Mutating a minibinder against ribosomal RNA methyltransferase J

The target is ribosomal RNA small subunit methyltransferase J from Gynuella sunshinyii.

Target sequence: MGHRRLYGGGKGQDLAKAIGLNKASGIKVLDATAGLGRDAFVLASLGCHVQLWERNPVVHALLSDGLLRAEAHSETAEIVTRMELCAGVASAHKTSWPEVIYLDPMFPPSKKSAKPKKDMQLFHQLVQQDLDADELLPWALKTAKNRVVVKRPRIAPYLAGVKPSFELTGKSNRFDVYVNAGF

Starting minibinder: RRRRRYRTIYEIRSEEGGKPYRVSIQRDEDDDDDSKYYVGVRPADDDDEDDFDFIEVFDEDDAEFLLFLPPPR

Modelled complex:
Amino acid sequence: MGHRRLYGGGKGQDLAKAIGLNKASGIKVLDATAGLGRDAFVLASLGCHVQLWERNPVVHALLSDGLLRAEAHSETAEIVTRMELCAGVASAHKTSWPEVIYLDPMFPPSKKSAKPKKDMQLFHQLVQQDLDADELLPWALKTAKNRVVVKRPRIAPYLAGVKPSFELTGKSNRFDVYVNAGF
Amino acid sequence: RRRRRYRTIYEIRSEEGGKPYRVSIQRDEDDDDDSKYYVGVRPADDDDEDDFDFIEVFDEDDAEFLLFLPPPR
């Protein structure tokens, strides 16, 4: 009972507004950088249909396992019916499905630890090929029907130097919104 | 040479390119700040439980979503 809510308060409200839930419902969202799936889960809990992509195969495995558990859990099963996890890199695929593409571009922290990589050179290569976030934005702008939403640290420069249509600035982060078309 | 100790919170088996791996979420036991979780990987046949290659760090809010759900059967 002392833990934070699963949905997060103010962060969820700003995200929902950035996606366009104040203007439409059931929005189809492609989350190109799903991570451990928290933002995608918030959007699905608000009624979005979310397609999740995570290129890091290790993080993808954790996300896949978490979604299987959520599918079996009575409080989250209905929400997970609106979530679909895909393998690979979203920008390698042509699609006309998403109304909104969501980008949360983060580089992994230093991979150095007390235990350097041993025989995991293949995983190291896959992880070290972090998608250049500057390359994701042109693809997203061409692909999304309505909007591209980019989560940024509050004071960060614009992704790829491209000025958004508008910004929603919260306490700790900012959503840069690129509008292709109205809902 | 073990300067830091990690506690495995959760571990699964996975596979990539036909090679099975163990994937874990870990905490640094020597860090009084528990706000960070470390994602580690090692080959499934590596018996050295302390020999993870750490590939990602998540803050507590992101990792707690997965950690509070019960495991599947």

All structures and binding effects described here were predicted by computation, not measured in a laboratory.

The first variant combined I12G and E56V, and it ranked far below the starting design, which remained the reference. No reliable binding arrangement emerged. In the binder's first strand, I12 had rested against target A61, L62 and D65, while E56, in the fourth strand, only grazed the target. Glycine removes a hydrophobic side chain and tends to weaken strands, so I12G is the likelier cause, though it was not tested alone.

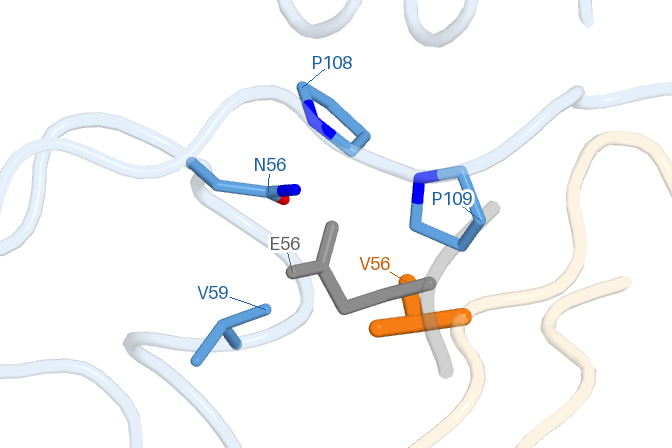
E56V overlaid on the earlier pose near target N56, V59, P108 and P109, with the old side chain gray, the new one orange and target residues blue. Only one of the repeated predictions is pictured each time, with dashes for its possible hydrogen bonds; the text follows the consensus of the predictions, so the two can differ.

Y21I with L66Q also had a strongly negative predicted effect, leaving the binder's placement uncertain. Binder Y21, in the second strand, had touched target F123. L66, in the binder's helix, had nestled against target L36, L62 and G66. A polar glutamine probably suits that greasy patch poorly, but losing the tyrosine ring may also have mattered.

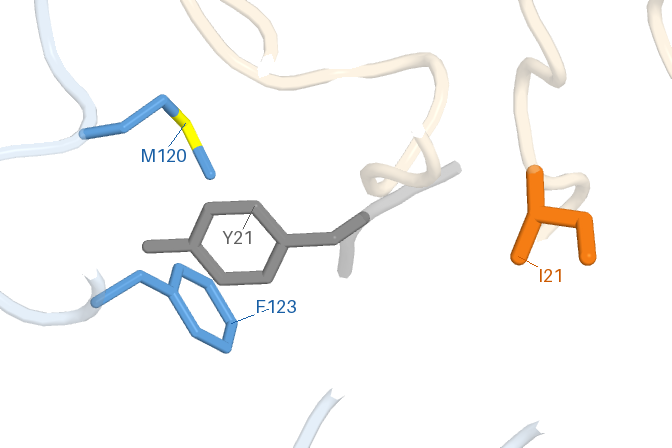
Y21I overlaid on the earlier pose, with target M120 and F123.

Next came V39I, which ranked higher and became the reference. This position in the binder's third strand touched target L62 both before and after, while binder D53 lost its contacts with target K117. The contacts show no obvious gain, but isoleucine keeps valine's strand-friendly branching, and its extra carbon may have filled the space more snugly.

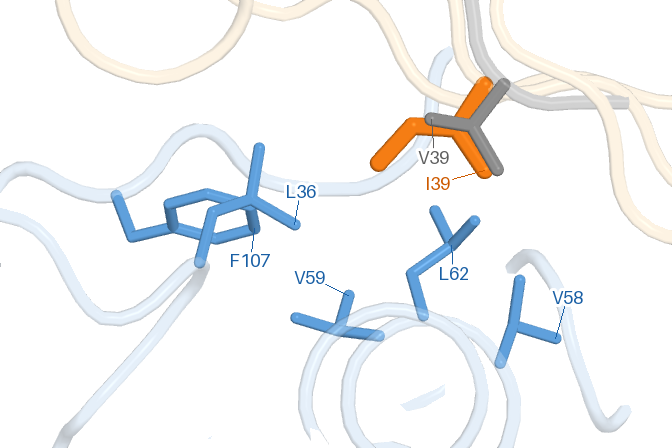
V39I with target L36, V58, V59, L62 and F107.

For D59S, in a binder loop, the predicted effect was negative. Neither side chain held a consistent contact with the target. The binder moved, however, losing the contact between its Y21 and target F123 and the salt bridge between its D51 and target K117. The aspartate's charge may have helped orient it toward nearby target lysines.

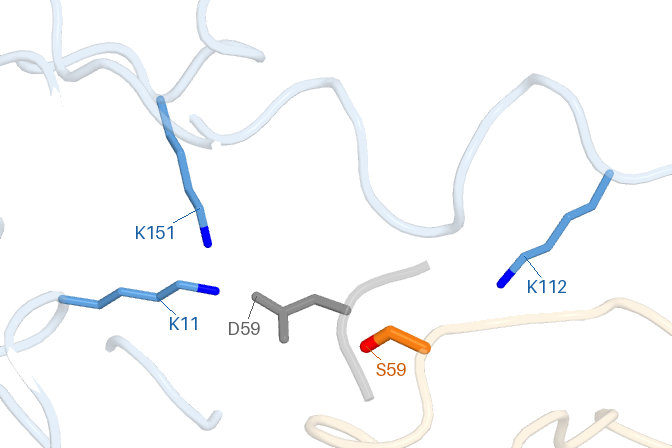
D59S with target K11, K112 and K151.

D51G, another loop mutation, ranked lower too. Binder D51 had lain against target K117 and formed a salt bridge with it, whereas glycine made no lasting contact. Losing that charge pair is the simplest explanation, and a new contact between binder Y10 and target R69 apparently did not compensate.

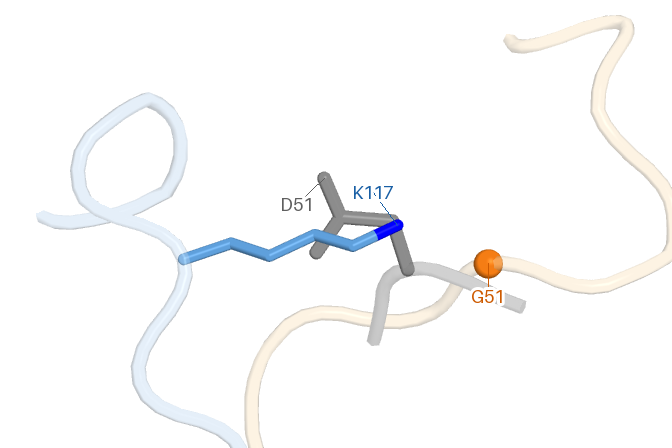
D51G beside target K117, with the old binder overlaid on the new pose.

The predicted effect of E16I together with F68W was positive, and both were carried forward. In the binder's first strand, E16 had met target P57 and L126, and isoleucine now met P57 and V58, nonpolar neighbors that plausibly prefer it to a charge. In the binder's helix, F68 had no persistent partner in the reference, but the larger tryptophan reached target G2. Binder F58 also gained target M106, and D59 formed a salt bridge with target R38. Either mutation, or both, could have been responsible.

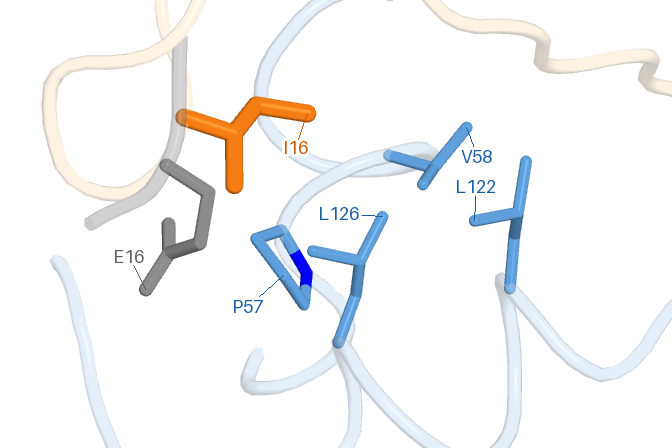
E16I with target P57, V58, L122 and L126.

A variant carrying D51E and I55N ranked below this new reference. Binder D51 now lay against target K118, a contact the longer glutamate did not keep, so charge alone may be insufficient here. In the fourth strand, I55 had only brushed the target, and asparagine made a backbone hydrogen bond with target S113. The binder also shifted, parting its I39 from target L36 and its F58 from M106.

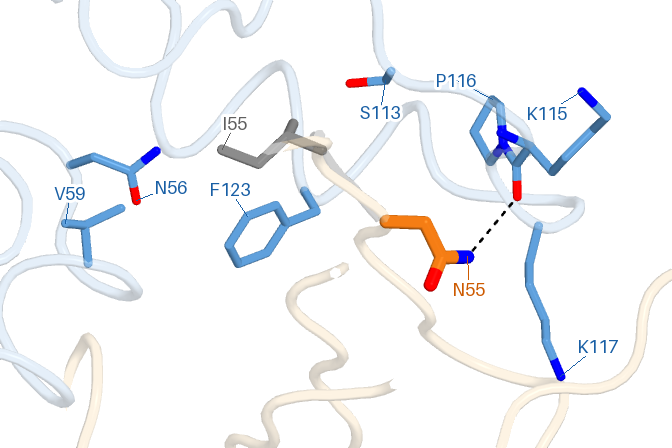
I55N with target N56, V59, S113, K115, K117 and F123.

F65K had a large negative predicted effect. From the binder's helix, F65 had sat among target L6, G37, R38 and F41. Lysine touched Y7 instead, the binder changed position, and its D61 lost salt bridges to target R5 and R38. This site seems to reward a flat hydrophobic ring, and a positive charge near R38 was probably unwelcome as well.

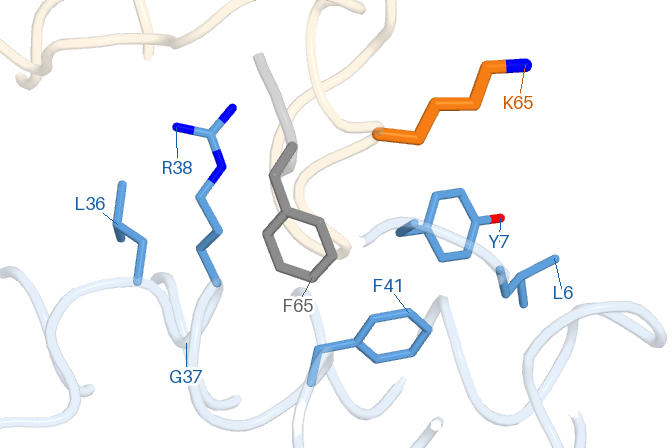
F65K with target L6, Y7, L36, G37, R38 and F41.

With F58W, the ranking was essentially unchanged, and the reference was kept. Phenylalanine in this binder loop had touched target M106 and P109, while tryptophan touched P108 and P109. Aromatic rings sit well against prolines, and the larger ring appears simply to have traded one nonpolar neighbor for another.

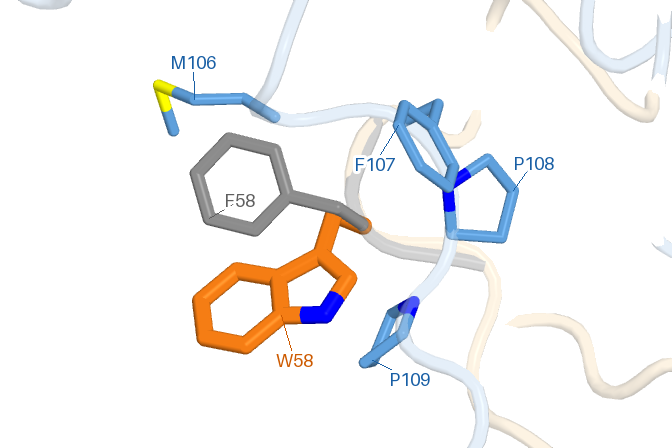
F58W with target M106, F107, P108 and P109.

P70Q and R73Y, both in the binder's tail, together ranked lower. P70 had leaned on target H73, but glutamine only skimmed target R69. Binder position 73 had no regular partner as either arginine or tyrosine. Losing the proline's contact and stiffness is a reasonable explanation, although the pair cannot be separated.

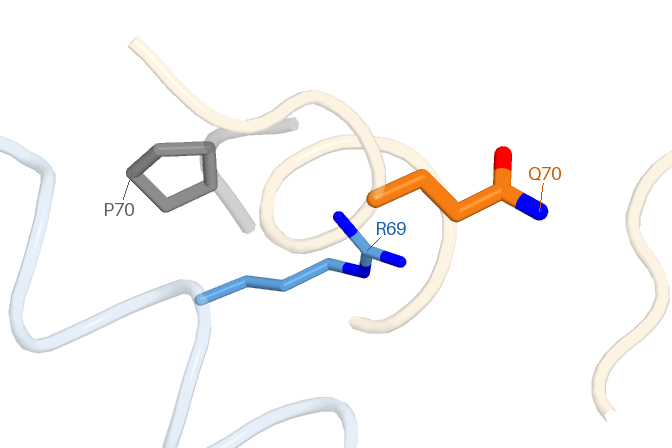
P70Q near target R69, with the old binder overlaid on the new pose.

The predicted effect of F54H was neutral, so it was not adopted. In the binder's fourth strand, F54 had just grazed target S113, and histidine was similarly loose against K111, K112 and H124. Binder D59 gained a salt bridge to target K11 without lifting the rank. Position 54 seems too peripheral for this swap to matter.

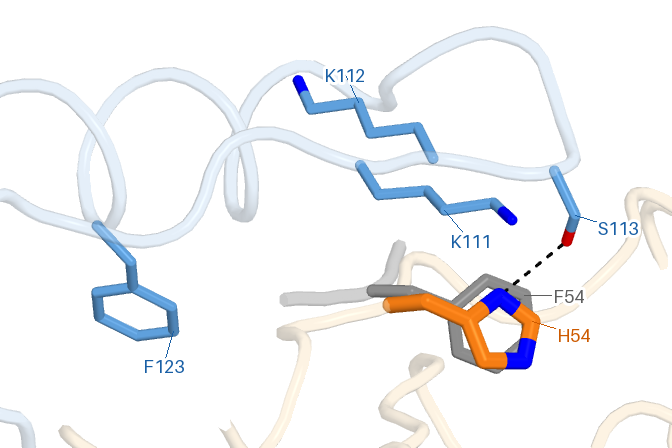
F54H with target K111, K112, S113 and F123.

I39F ranked far lower. Binder I39 had touched target L36 and L62, and phenylalanine kept both while adding V59. Elsewhere, though, binder I16 lost target V58 and binder F58 lost M106. The ring may have been too bulky, propping the surfaces apart where the smaller step from valine to isoleucine had fitted.

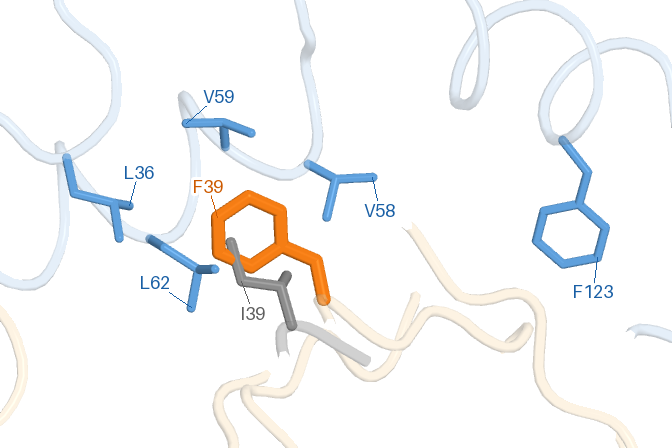
I39F with target L36, V58, V59, L62 and F123.

Combining Y38W, I39G and F58H gave a strongly negative predicted effect. In the binder's third strand, tryptophan reached target K111 where Y38 had no stable contact, but glycine gave up the hold of I39 on target L36 and L62. Histidine at binder position 58 kept target M106 and exchanged P109 for G35. Binder D59 and D61 both lost salt bridges to target R38. A cavity at position 39 is a plausible cause, though the other mutations may have contributed.

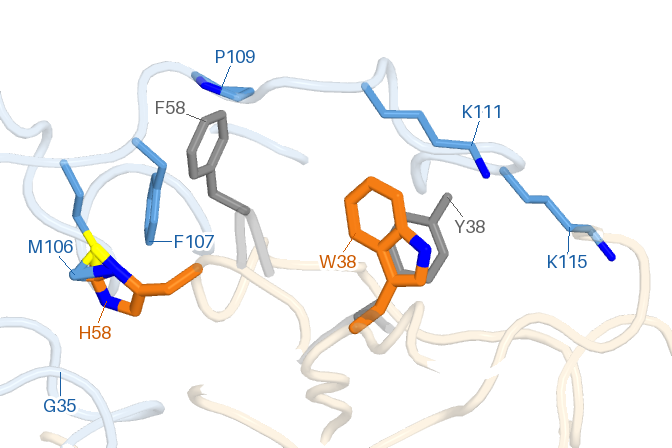
F58H and Y38W with target G35, M106, F107, P109, K111 and K115.

The variant with F54L, D61A and L66F ranked higher, and all three entered the reference. In the binder's helix, L66 had been touching target L62, while phenylalanine covered L36, L62 and G66 and kept the backbone hydrogen bond to R69. Alanine at binder position 61 still touched target R38 but gave up the aspartate's salt bridges to R5, K11 and R38. Position 54 stayed marginal. Binder I39 gained target V59, and D59 paired with target K11. Fuller hydrophobic packing at 66 could explain the gain, but no mutation was isolated. The D61 salt bridges were dispensable in this combination, so their loss in earlier variants need not explain those results.

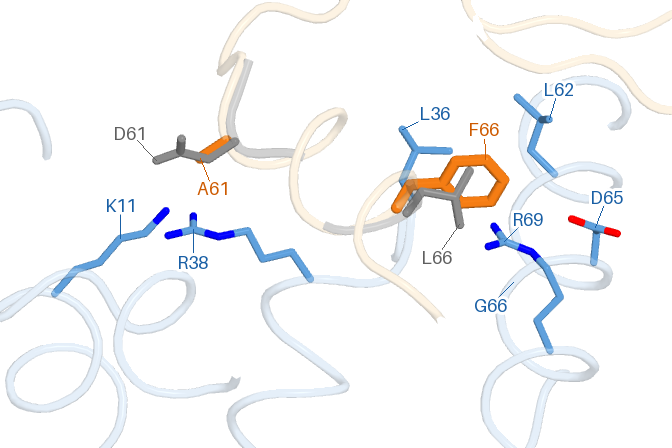
L66F and D61A with target K11, L36, R38, L62, D65, G66 and R69.

Y10R, A63S and P72S together ranked far lower, with the binder settling into a different arrangement. Y10, in its first strand, had lain against target D65 and R69 and hydrogen bonded to both, whereas arginine touched A61 instead. Binder A63 in the helix had brushed target L36, and P72 in the tail had rested on R69; neither serine stayed in contact. Losing the tyrosine and placing a positive charge near R69 may have mattered most, though the causes are entangled.

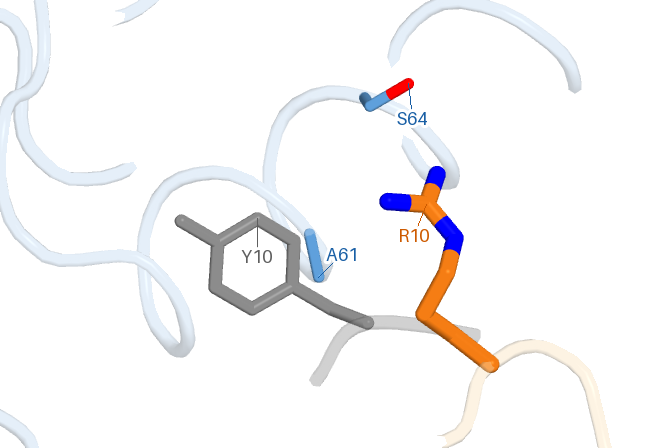
Y10R with target A61 and S64, with the old binder overlaid on the new pose.

P43Y with E56P left the ranking about the same and was not kept. In the binder's third strand, P43 had touched target L122, while tyrosine met M120 and hydrogen bonded to the backbone of D119. Proline at binder position 56 rested on target P109, where glutamate had only skimmed M106. These gains may have been offset by binder V41 losing target F123 and W68 losing G2.

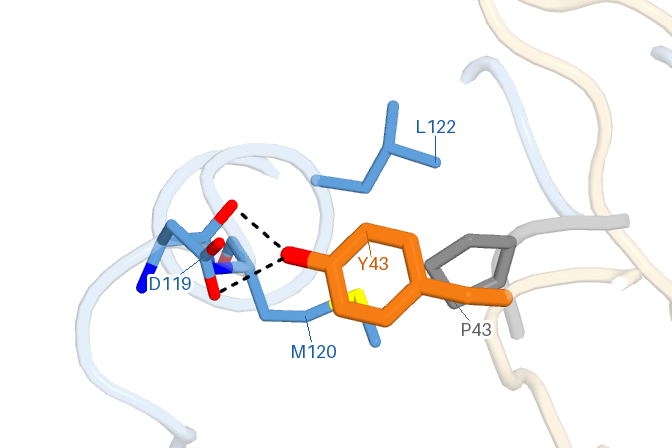
P43Y with target D119, M120 and L122.

The best design overall carried E16I, V39I, F54L, D61A, L66F and F68W. It ranked far above the start, and its interface was predicted with confidence.

Final sequence: RRRRRYRTIYEIRSEIGGKPYRVSIQRDEDDDDDSKYYIGVRPADDDDEDDFDLIEVFDEADAEFFLWLPPPR

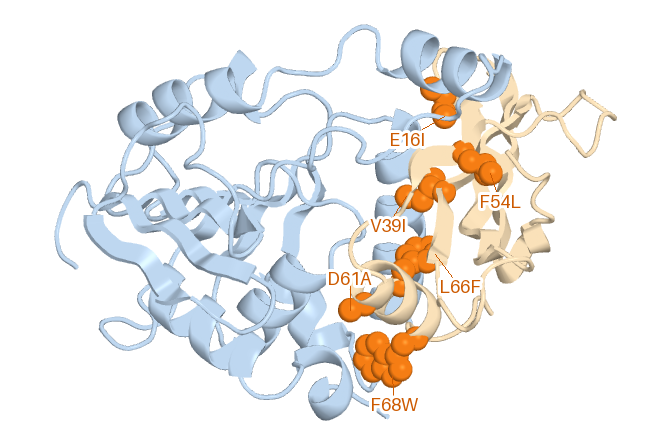
The final complex, with the target pale blue, the binder pale orange and side chains that differ from the start as orange spheres.

The predictions favor a binder that covers the target's hydrophobic surface around L36, P57, V58, V59 and L62 with aliphatic strand residues, here I12, I16, V23, I39 and V41, the last also reaching target L122 and F123. Size matters at binder position 39, where isoleucine beat valine and phenylalanine did much worse.

From the binder's helix, they favor aromatics: F65 against target L6, G37, R38 and F41, F66 against L36, L62 and G66, and W68 beside the target's N-terminus and F41. Of these, only F65 was tested alone. Binder position 58, near target M106, accepts phenylalanine or tryptophan.

Around this core, the favored design keeps Y10 hydrogen bonded to target D65 and R69, with prolines at 70 and 72 against target H73 and R69. Its aspartates serve the edges: D51 pairs with target K118, D59 with K11 and R38, and D53 hydrogen bonds to the backbone of target Q121 through F123. Binder positions 43, 54 and 56 look more forgiving.

The predictions argue against lysine at binder position 65, a bulky ring at 39 and removing the aspartates at 51 or 59. More tentatively, because these came with other mutations, they disfavor glycine at 12 or 39, glutamine at 66 and arginine at 10.